Changing a nanobody's interface with Discriminator of mRNA degradation

The target is Discriminator of mRNA degradation, possibly a single domain of it: MPESIKVKFVGHFANGDTATKEVSVRENDIVWVATQFAEVNGILVKAYVDDVEVYEHDARIEEI

The starting nanobody, numbered sequentially rather than by an antibody scheme, is: QVQLVESGGGLVQPGGSLRLSCAASGRAFSHIATNWVRQPPGKGLEWVSGITSDSKYRTYADSVEGRFTIIRDNDKKMVYLQMTSLKTEDTAVYYCAKGIVTRGYIEDVYEGQGTQVTVSS

Co-folded model of the target and the binder:
Amino acid sequence: MPESIKVKFVGHFANGDTATKEVSVRENDIVWVATQFAEVNGILVKAYVDDVEVYEHDARIEEI
Amino acid sequence: QVQLVESGGGLVQPGGSLRLSCAASGRAFSHIATNWVRQPPGKGLEWVSGITSDSKYRTYADSVEGRFTIIRDNDKKMVYLQMTSLKTEDTAVYYCAKGIVTRGYIEDVYEGQGTQVTVSS
Repeated sequence: MPESIKVKFVGHFANGDTATKEVSVRENDIVWVATQFAEVNGILVKAYVDDVEVYEHDARIEEI
Repeated sequence: QVQLVESGGGLVQPGGSLRLSCAASGRAFSHIATNWVRQPPGKGLEWVSGITSDSKYRTYADSVEGRFTIIRDNDKKMVYLQMTSLKTEDTAVYYCAKGIVTRGYIEDVYEGQGTQVTVSS
């Protein structure tokens, strides 16, 4: 059974606010969770394991 | 805001197949990851499958991997769940949902009325 690891997901909102979610997930699910978080909110999400950024997903609308 | 409406459920024998449909309305559908979740009789919600807005990433609960396929058609604003090799333990009300959902974690889920799937001899 794949082990879960603690991952910190940090969302960066357009107004400069952040939101943090700490979730125990399988390593293969980091991409899925980060992408969902980013897409649902239209934001940049970074994922950290032990304070090291391991993935990010940018779902911001970029036509400025 | 996106509204989601499920259909395609029914009664099927073990080993059978069904395709569930999720019709979306709203302007942001093509930018949002979508999930299937289910509620078996007398139990809580269980995540089944998810697909990213661009269909490049698809993921499945262990209990359905190899049997279920999630499909997305952004032009038609549809998400489907193709189910094969159905088992009695797949009996549940199925919902399509948006939110942050994975194994053992369900947050910010929005759901319609659901569609009943019954797998019975």

All structures and changes in binding described here are computed predictions, not measurements.

The first step makes I51E and R103K in the binder, and the variant is predicted to bind worse than its parent, the starting design. In the parent, Arg103 forms a salt bridge with target Asp29 and lies against target Arg26, while Ile51 only grazes target Trp32. The variant cannot be placed reliably, so its contacts are unknown. Lysine keeps the charge but lacks arginine's flat guanidinium group, and glutamate puts charge at a hydrophobic position. Either could be responsible.

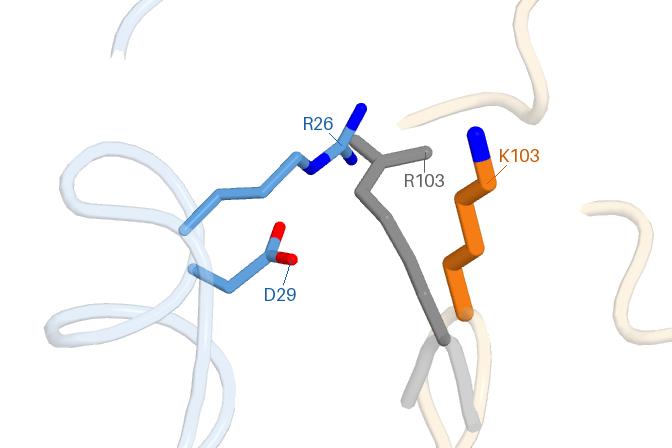
R103K beside target Arg26 and Asp29, with the old side chain in gray, the new one in orange and target residues in blue. Only one of the repeated predictions is pictured each time, with dashes for its possible hydrogen bonds; the text goes by what most predictions agree on, which may be fewer bonds.

With A33P, the nanobody is predicted to bind worse. Binder Ala33 rests against Trp32 and Gln36 on the target's helix and makes a backbone hydrogen bond to target Glu39. Proline touches all three, plus target Val40, but the hydrogen bond disappears, as expected for a residue with no backbone NH. Binder Tyr57 also loses its bond to the backbone of target Asn28. The added packing apparently cannot repay these losses.

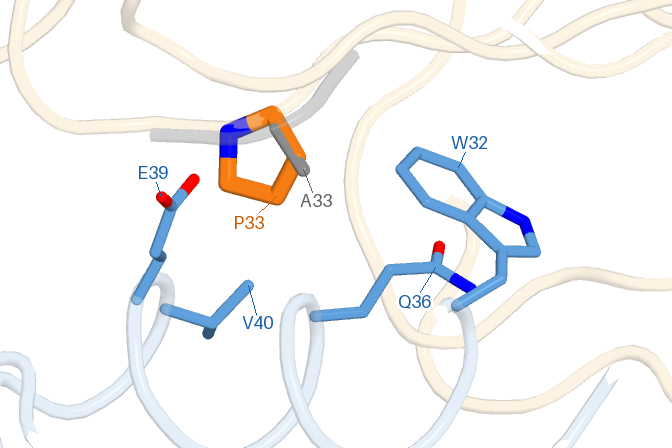
A33P among target Trp32, Gln36, Glu39 and Val40.

H31Q and D108Y together are predicted to bind far worse. Both original residues are peripheral: His31 brushes target Glu39, and Asp108 scarcely reaches target Lys21. The variant has no dependable pose, and such faint contacts do not explain so large a drop.

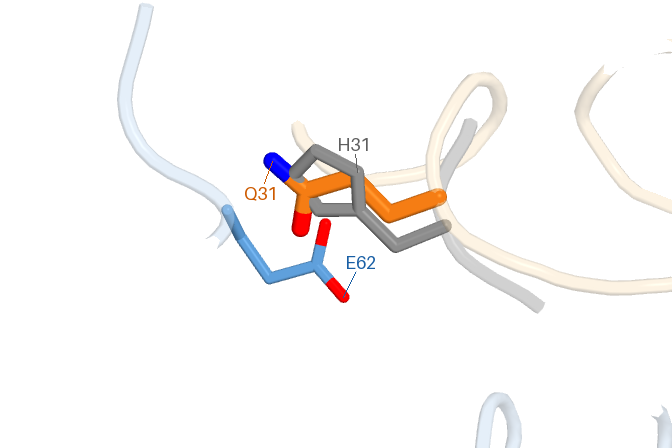
H31Q shown with target Glu62.

The next step pairs A33V with Y57V and is predicted to bind worse. Besides its hydrogen bond, the parent's Tyr57 covers target Val31 and Trp32. The new complex is too uncertain to read. A branched valine might crowd the helix where alanine fits, or be too short to replace tyrosine, but the pair cannot separate these ideas.

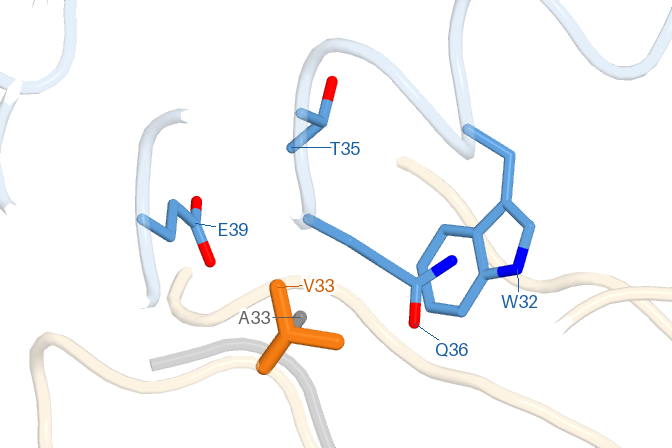
A33V with target Trp32, Thr35, Gln36 and Glu39.

S53N, made alone, is predicted to bind worse. Binder Ser53 holds target Glu39 through both backbone and side-chain hydrogen bonds, and with asparagine no clear binding arrangement emerges. Asparagine can also donate hydrogen bonds, but its donor sits farther from the backbone. This suggests that the site depends on serine's short reach as well as its polarity.

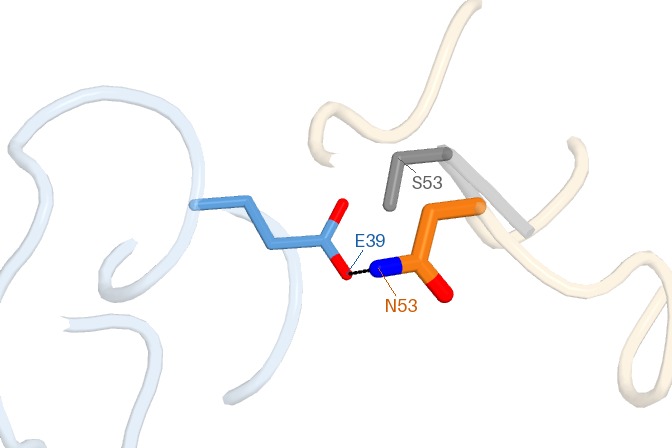
S53N next to target Glu39.

Making V101A gives a design predicted to bind better, and it becomes the parent. Binder residue 101 hydrogen-bonds to target Trp32 and Gln36 through its backbone, so those bonds survive the smaller side chain. Next door, binder Ile100 gains contact with target Gln36. A plausible reading is that removing valine's branches lets the loop settle more closely against the helix.

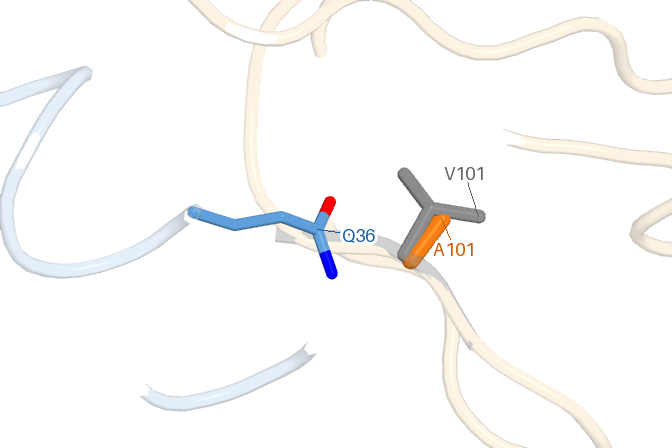
V101A beside target Gln36.

On this new parent, G50D is predicted to bind far worse. Binder Gly50 lies just within reach of target Trp32, and the aspartate variant finds no convincing placement. Glycine may be useful for the space it leaves: a carboxylate here could crowd the tryptophan ring and would be costly to shield from water.

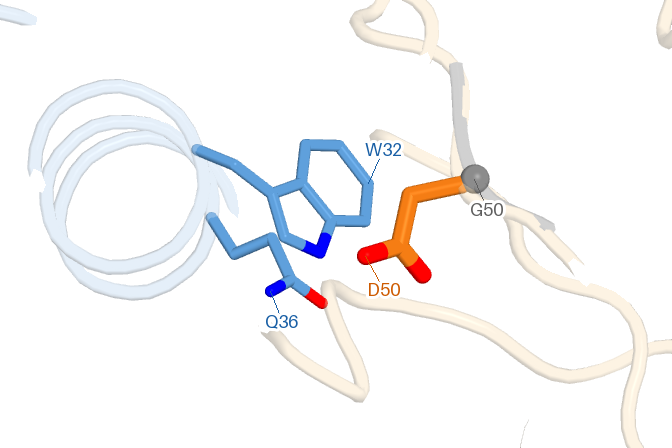
G50D laid onto the parent's pose, with target Trp32 and Gln36.

The I100R variant is predicted to bind far worse. The parent's Ile100 nestles against target Lys21, Gln36 and Phe37, whereas the contacts of arginine cannot be established. Isoleucine suits an aromatic ring and the hydrocarbon stem of a lysine. Arginine probably fits that surface poorly, and it would bring a positive charge near the lysine's own.

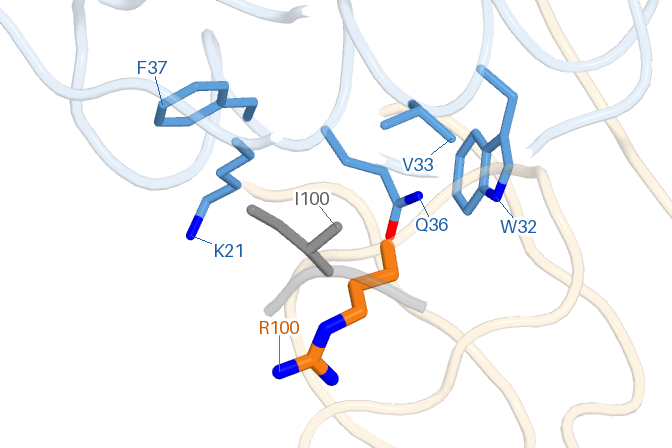
I100R overlaid on the parent's pose, among target Lys21, Trp32, Val33, Gln36 and Phe37.

Combining I32L and T52F yields a nanobody predicted to bind worse. Leu32 makes fuller contact with target Glu39 than isoleucine does, and Phe52 adds target Val31 to threonine's partners, Trp32 and Thr35. Elsewhere, however, binder Ala33 leaves target Gln36, binder Ser53 loses its backbone bond to target Glu39, and binder Tyr57 leaves target Val31. The new side chains seem to gain their contacts at their neighbours' expense.

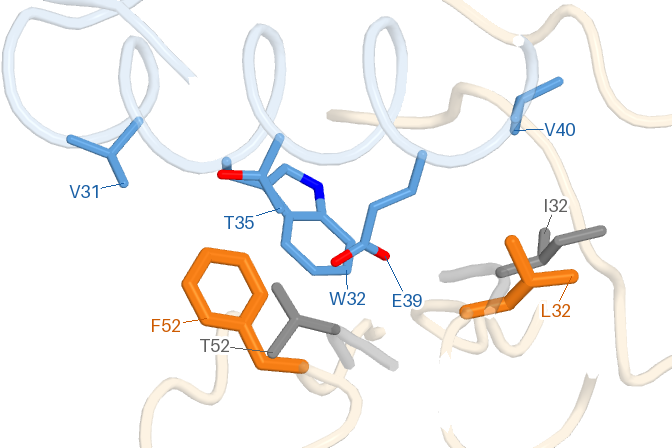
T52F and I32L with target Val31, Trp32, Thr35, Glu39 and Val40.

A33P returns, now on the parent carrying V101A, and is again predicted to bind worse. Proline once more spreads onto target Glu39 and Val40 while giving up the backbone bond to Glu39. This time binder Tyr57 loses its contact with target Val31. Because that side effect differs between the two attempts, the shared loss of the Glu39 bond is the likelier cause.

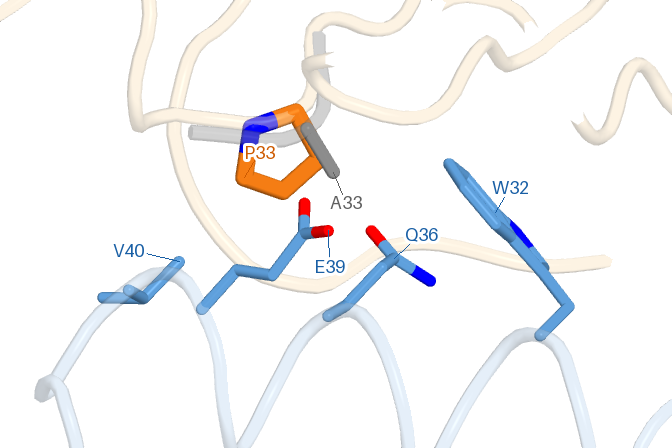
A33P in the V101A background, with target Trp32, Gln36, Glu39 and Val40.

After N35R, the design is predicted to bind far worse. Binder Asn35 both leans on target Trp32 and hydrogen-bonds to target Gln36, a turn farther along the helix. Arginine leaves no trustworthy pose to inspect, but it is probably too long for a space that a compact, neutral amide serves well.

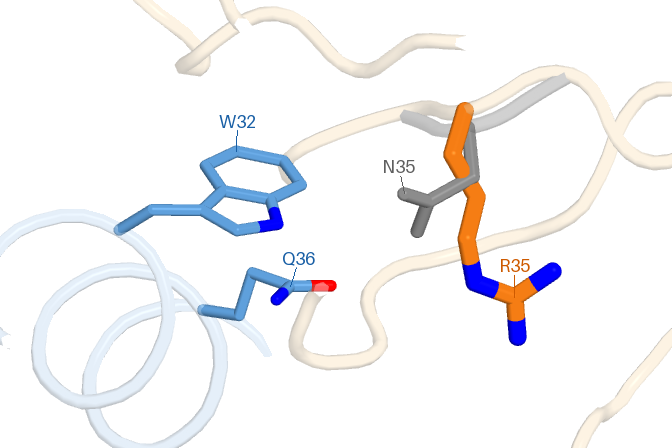
N35R placed on the parent's pose, near target Trp32 and Gln36.

I51F with R103D is predicted to bind far worse. The variant's position on the target is unresolved, but the parent offers a clue. Aspartate at binder position 103 would face target Asp29 with a like charge where arginine makes a salt bridge, although it might attract target Arg26. Phenylalanine could separately disturb the nanobody around Ile51, which hardly meets the target.

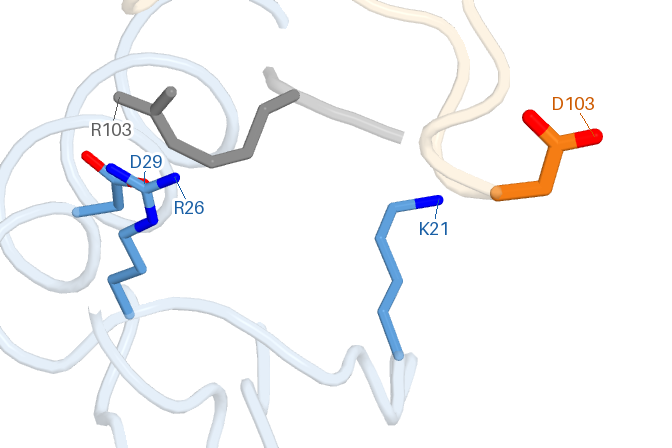
R103D laid onto the parent's pose, with target Lys21, Arg26 and Asp29.

A step joining T34N to G50D is predicted to bind far worse. Binder Thr34 and Gly50 each only skim target Trp32, and the variant cannot be docked with confidence. G50D alone already causes a large drop on this same parent, so it could account for the result, and little can be learned about T34N.

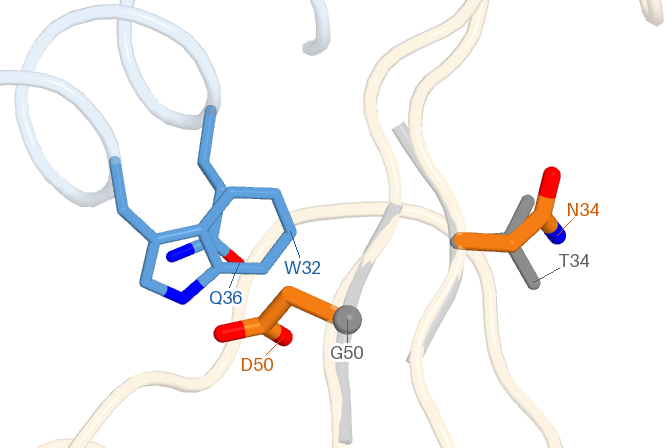
G50D and T34N overlaid on the parent's pose, beside target Trp32 and Gln36.

H31R and Y57L together are predicted to bind better, and both join V101A in the parent. Binder His31 by now rests on target Ile61, and arginine keeps that contact. Leu57 still covers target Val31 and Trp32 but gives up tyrosine's hydrogen bond to the backbone of target Asn28. That bond therefore looks dispensable when the hydrophobic packing remains. The contacts do not explain the gain, and neither change can be credited alone.

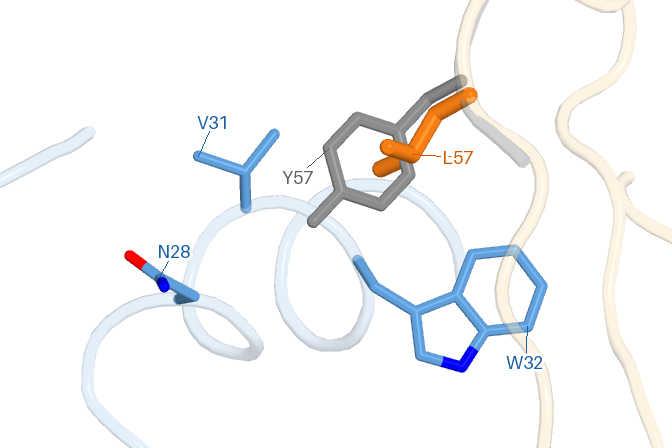
Y57L with target Asn28, Val31 and Trp32.

Adding I51F and T52L produces a variant predicted to bind far worse. In the parent, Thr52 fits against target Trp32 and Thr35, with Ile51 only at the tryptophan's fringe. No reliable complex is obtained after the changes. Enlarging two adjacent residues may displace the stretch of binder that presents Ser53 to target Glu39.

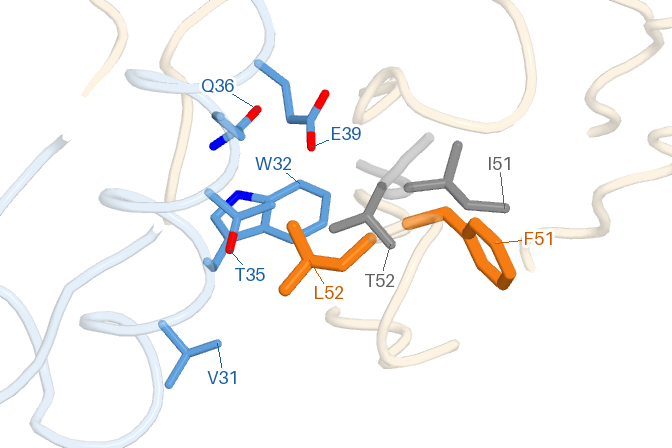
T52L and I51F with target Val31, Trp32, Thr35, Gln36 and Glu39.

With I51R and E107Q, the nanobody is predicted to bind far worse. Binder Glu107 forms a salt bridge with target Lys21, which the neutral glutamine hardly reaches. Arg51 stays as marginal to target Trp32 as isoleucine is, but binder Asn35 loses its packing on that ring. Both the missing charge pair and a disturbance around the tryptophan may contribute.

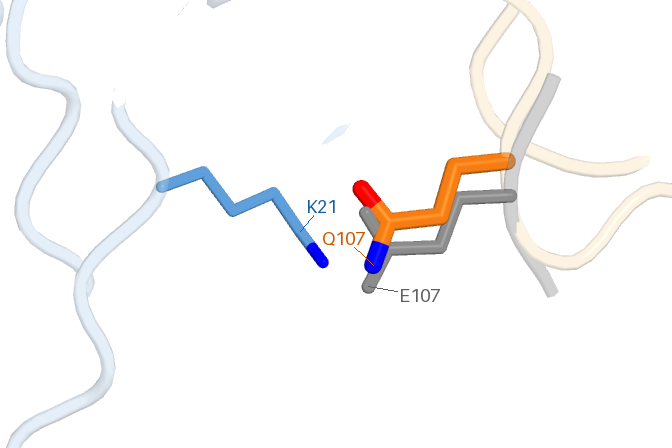
E107Q beside target Lys21.

The pair A101T and T102W is predicted to bind worse. Thr101 retains the backbone bonds to target Trp32 and Gln36, and Trp102 extends beyond threonine's partner, target Val33, to Val23 and Val25. Meanwhile binder Tyr105 loses target Val23, and binder Ile100 trades target Lys21 for Val40. The large ring may displace its neighbours, and threonine restores the branching whose removal helped at position 101, so either change could be costly.

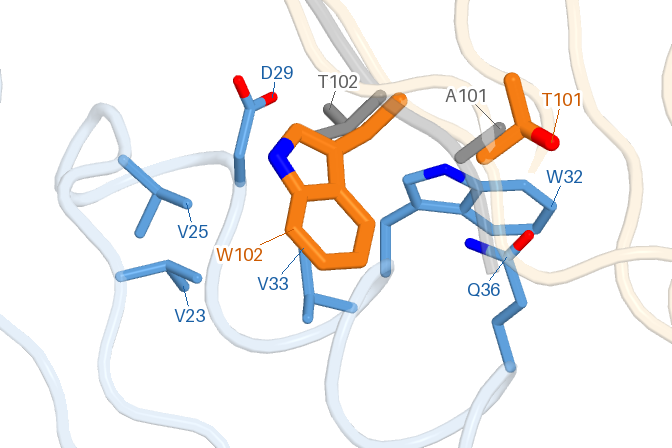
T102W and A101T among target Val23, Val25, Asp29, Trp32, Val33 and Gln36.

When S53Y accompanies A101N, the design is predicted to bind far worse. Both binder positions hold the helix through their backbones, Ser53 at target Glu39 and Ala101 at target Trp32 and Gln36. The variant's contacts are uncertain, but backbone bonds require a close approach, which larger side chains could obstruct.

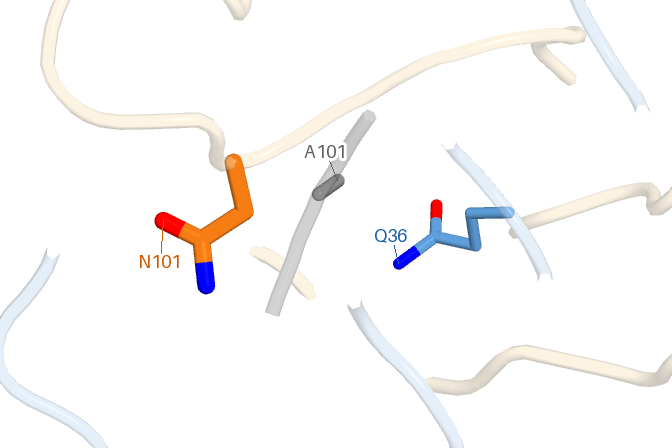
A101N placed on the parent's pose, with target Gln36.

G99Y plus R103Y is predicted to bind far worse. Binder Gly99 lightly touches target Gln36 and Val40, and Arg103 supplies the salt bridge to target Asp29. The variant has no well-defined pose. Tyrosine cannot provide that charge pair, and a ring in place of glycine may crowd the helix or restrict the loop's shape.

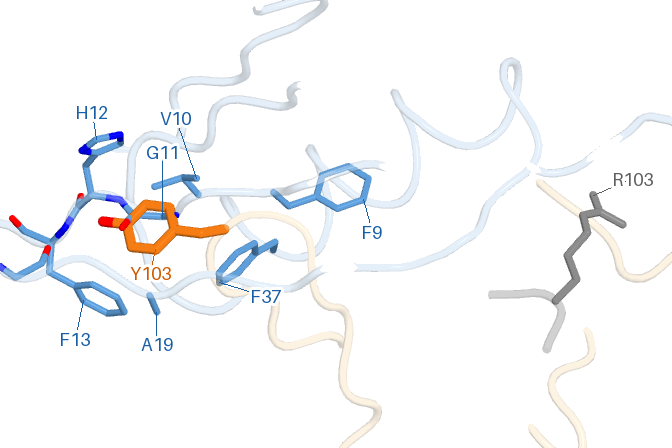
R103Y laid onto the parent's pose, with target residues including Phe9, His12, Phe13 and Phe37.

The best design overall carries H31R, Y57L and V101A. It is predicted to bind far better than the start, with moderate confidence in its modelled interface. Its sequence is: QVQLVESGGGLVQPGGSLRLSCAASGRAFSRIATNWVRQPPGKGLEWVSGITSDSKLRTYADSVEGRFTIIRDNDKKMVYLQMTSLKTEDTAVYYCAKGIATRGYIEDVYEGQGTQVTVSS

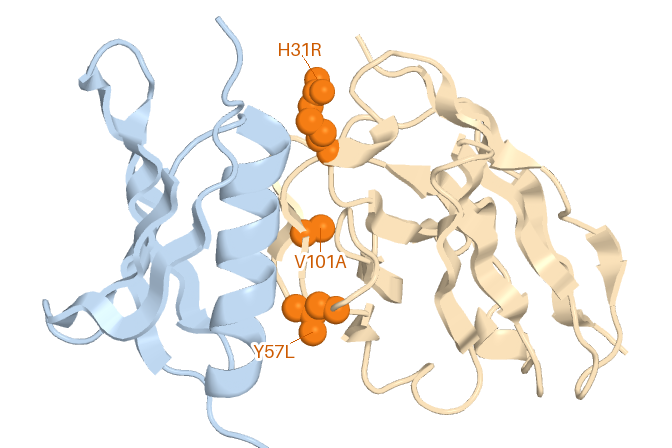
The whole final complex, with the target in pale blue, the binder in pale orange and side chains that differ from the start as orange spheres.

The predictions favor a binder that fits closely along the target helix bearing Trp32, Gln36 and Glu39. Compact residues supply the hydrogen bonds: binder Ala33 and Ser53 to target Glu39, binder Asn35 to target Gln36, and the backbone of binder Ala101 to target Trp32 and Gln36. Binder Asn35, Thr52, Leu57 and Thr59 surround the tryptophan, and Gly50 appears to leave it room.

Around that centre, the favored design sets hydrophobic Ile100 against target Phe37, small Thr102 against target Val33, aromatic Tyr105 against target Val23 and long Arg31 against target Ile61. Opposite charges complete the fit, with binder Asp62, Arg103 and Glu107 meeting target Arg26, Asp29 and Lys21 respectively, though no single change isolates those salt bridges.

The clearest things to avoid in the binder, by these predictions, are proline at 33, arginine at 35 or 100, aspartate at 50 and asparagine at 53. Paired changes also caution, less directly, against replacing Ile51 or Arg103 and against adding bulk at 52 or 102. Overall, the predictions favor preserving the close hydrogen bonds to the helix over reaching for extra contacts with larger side chains.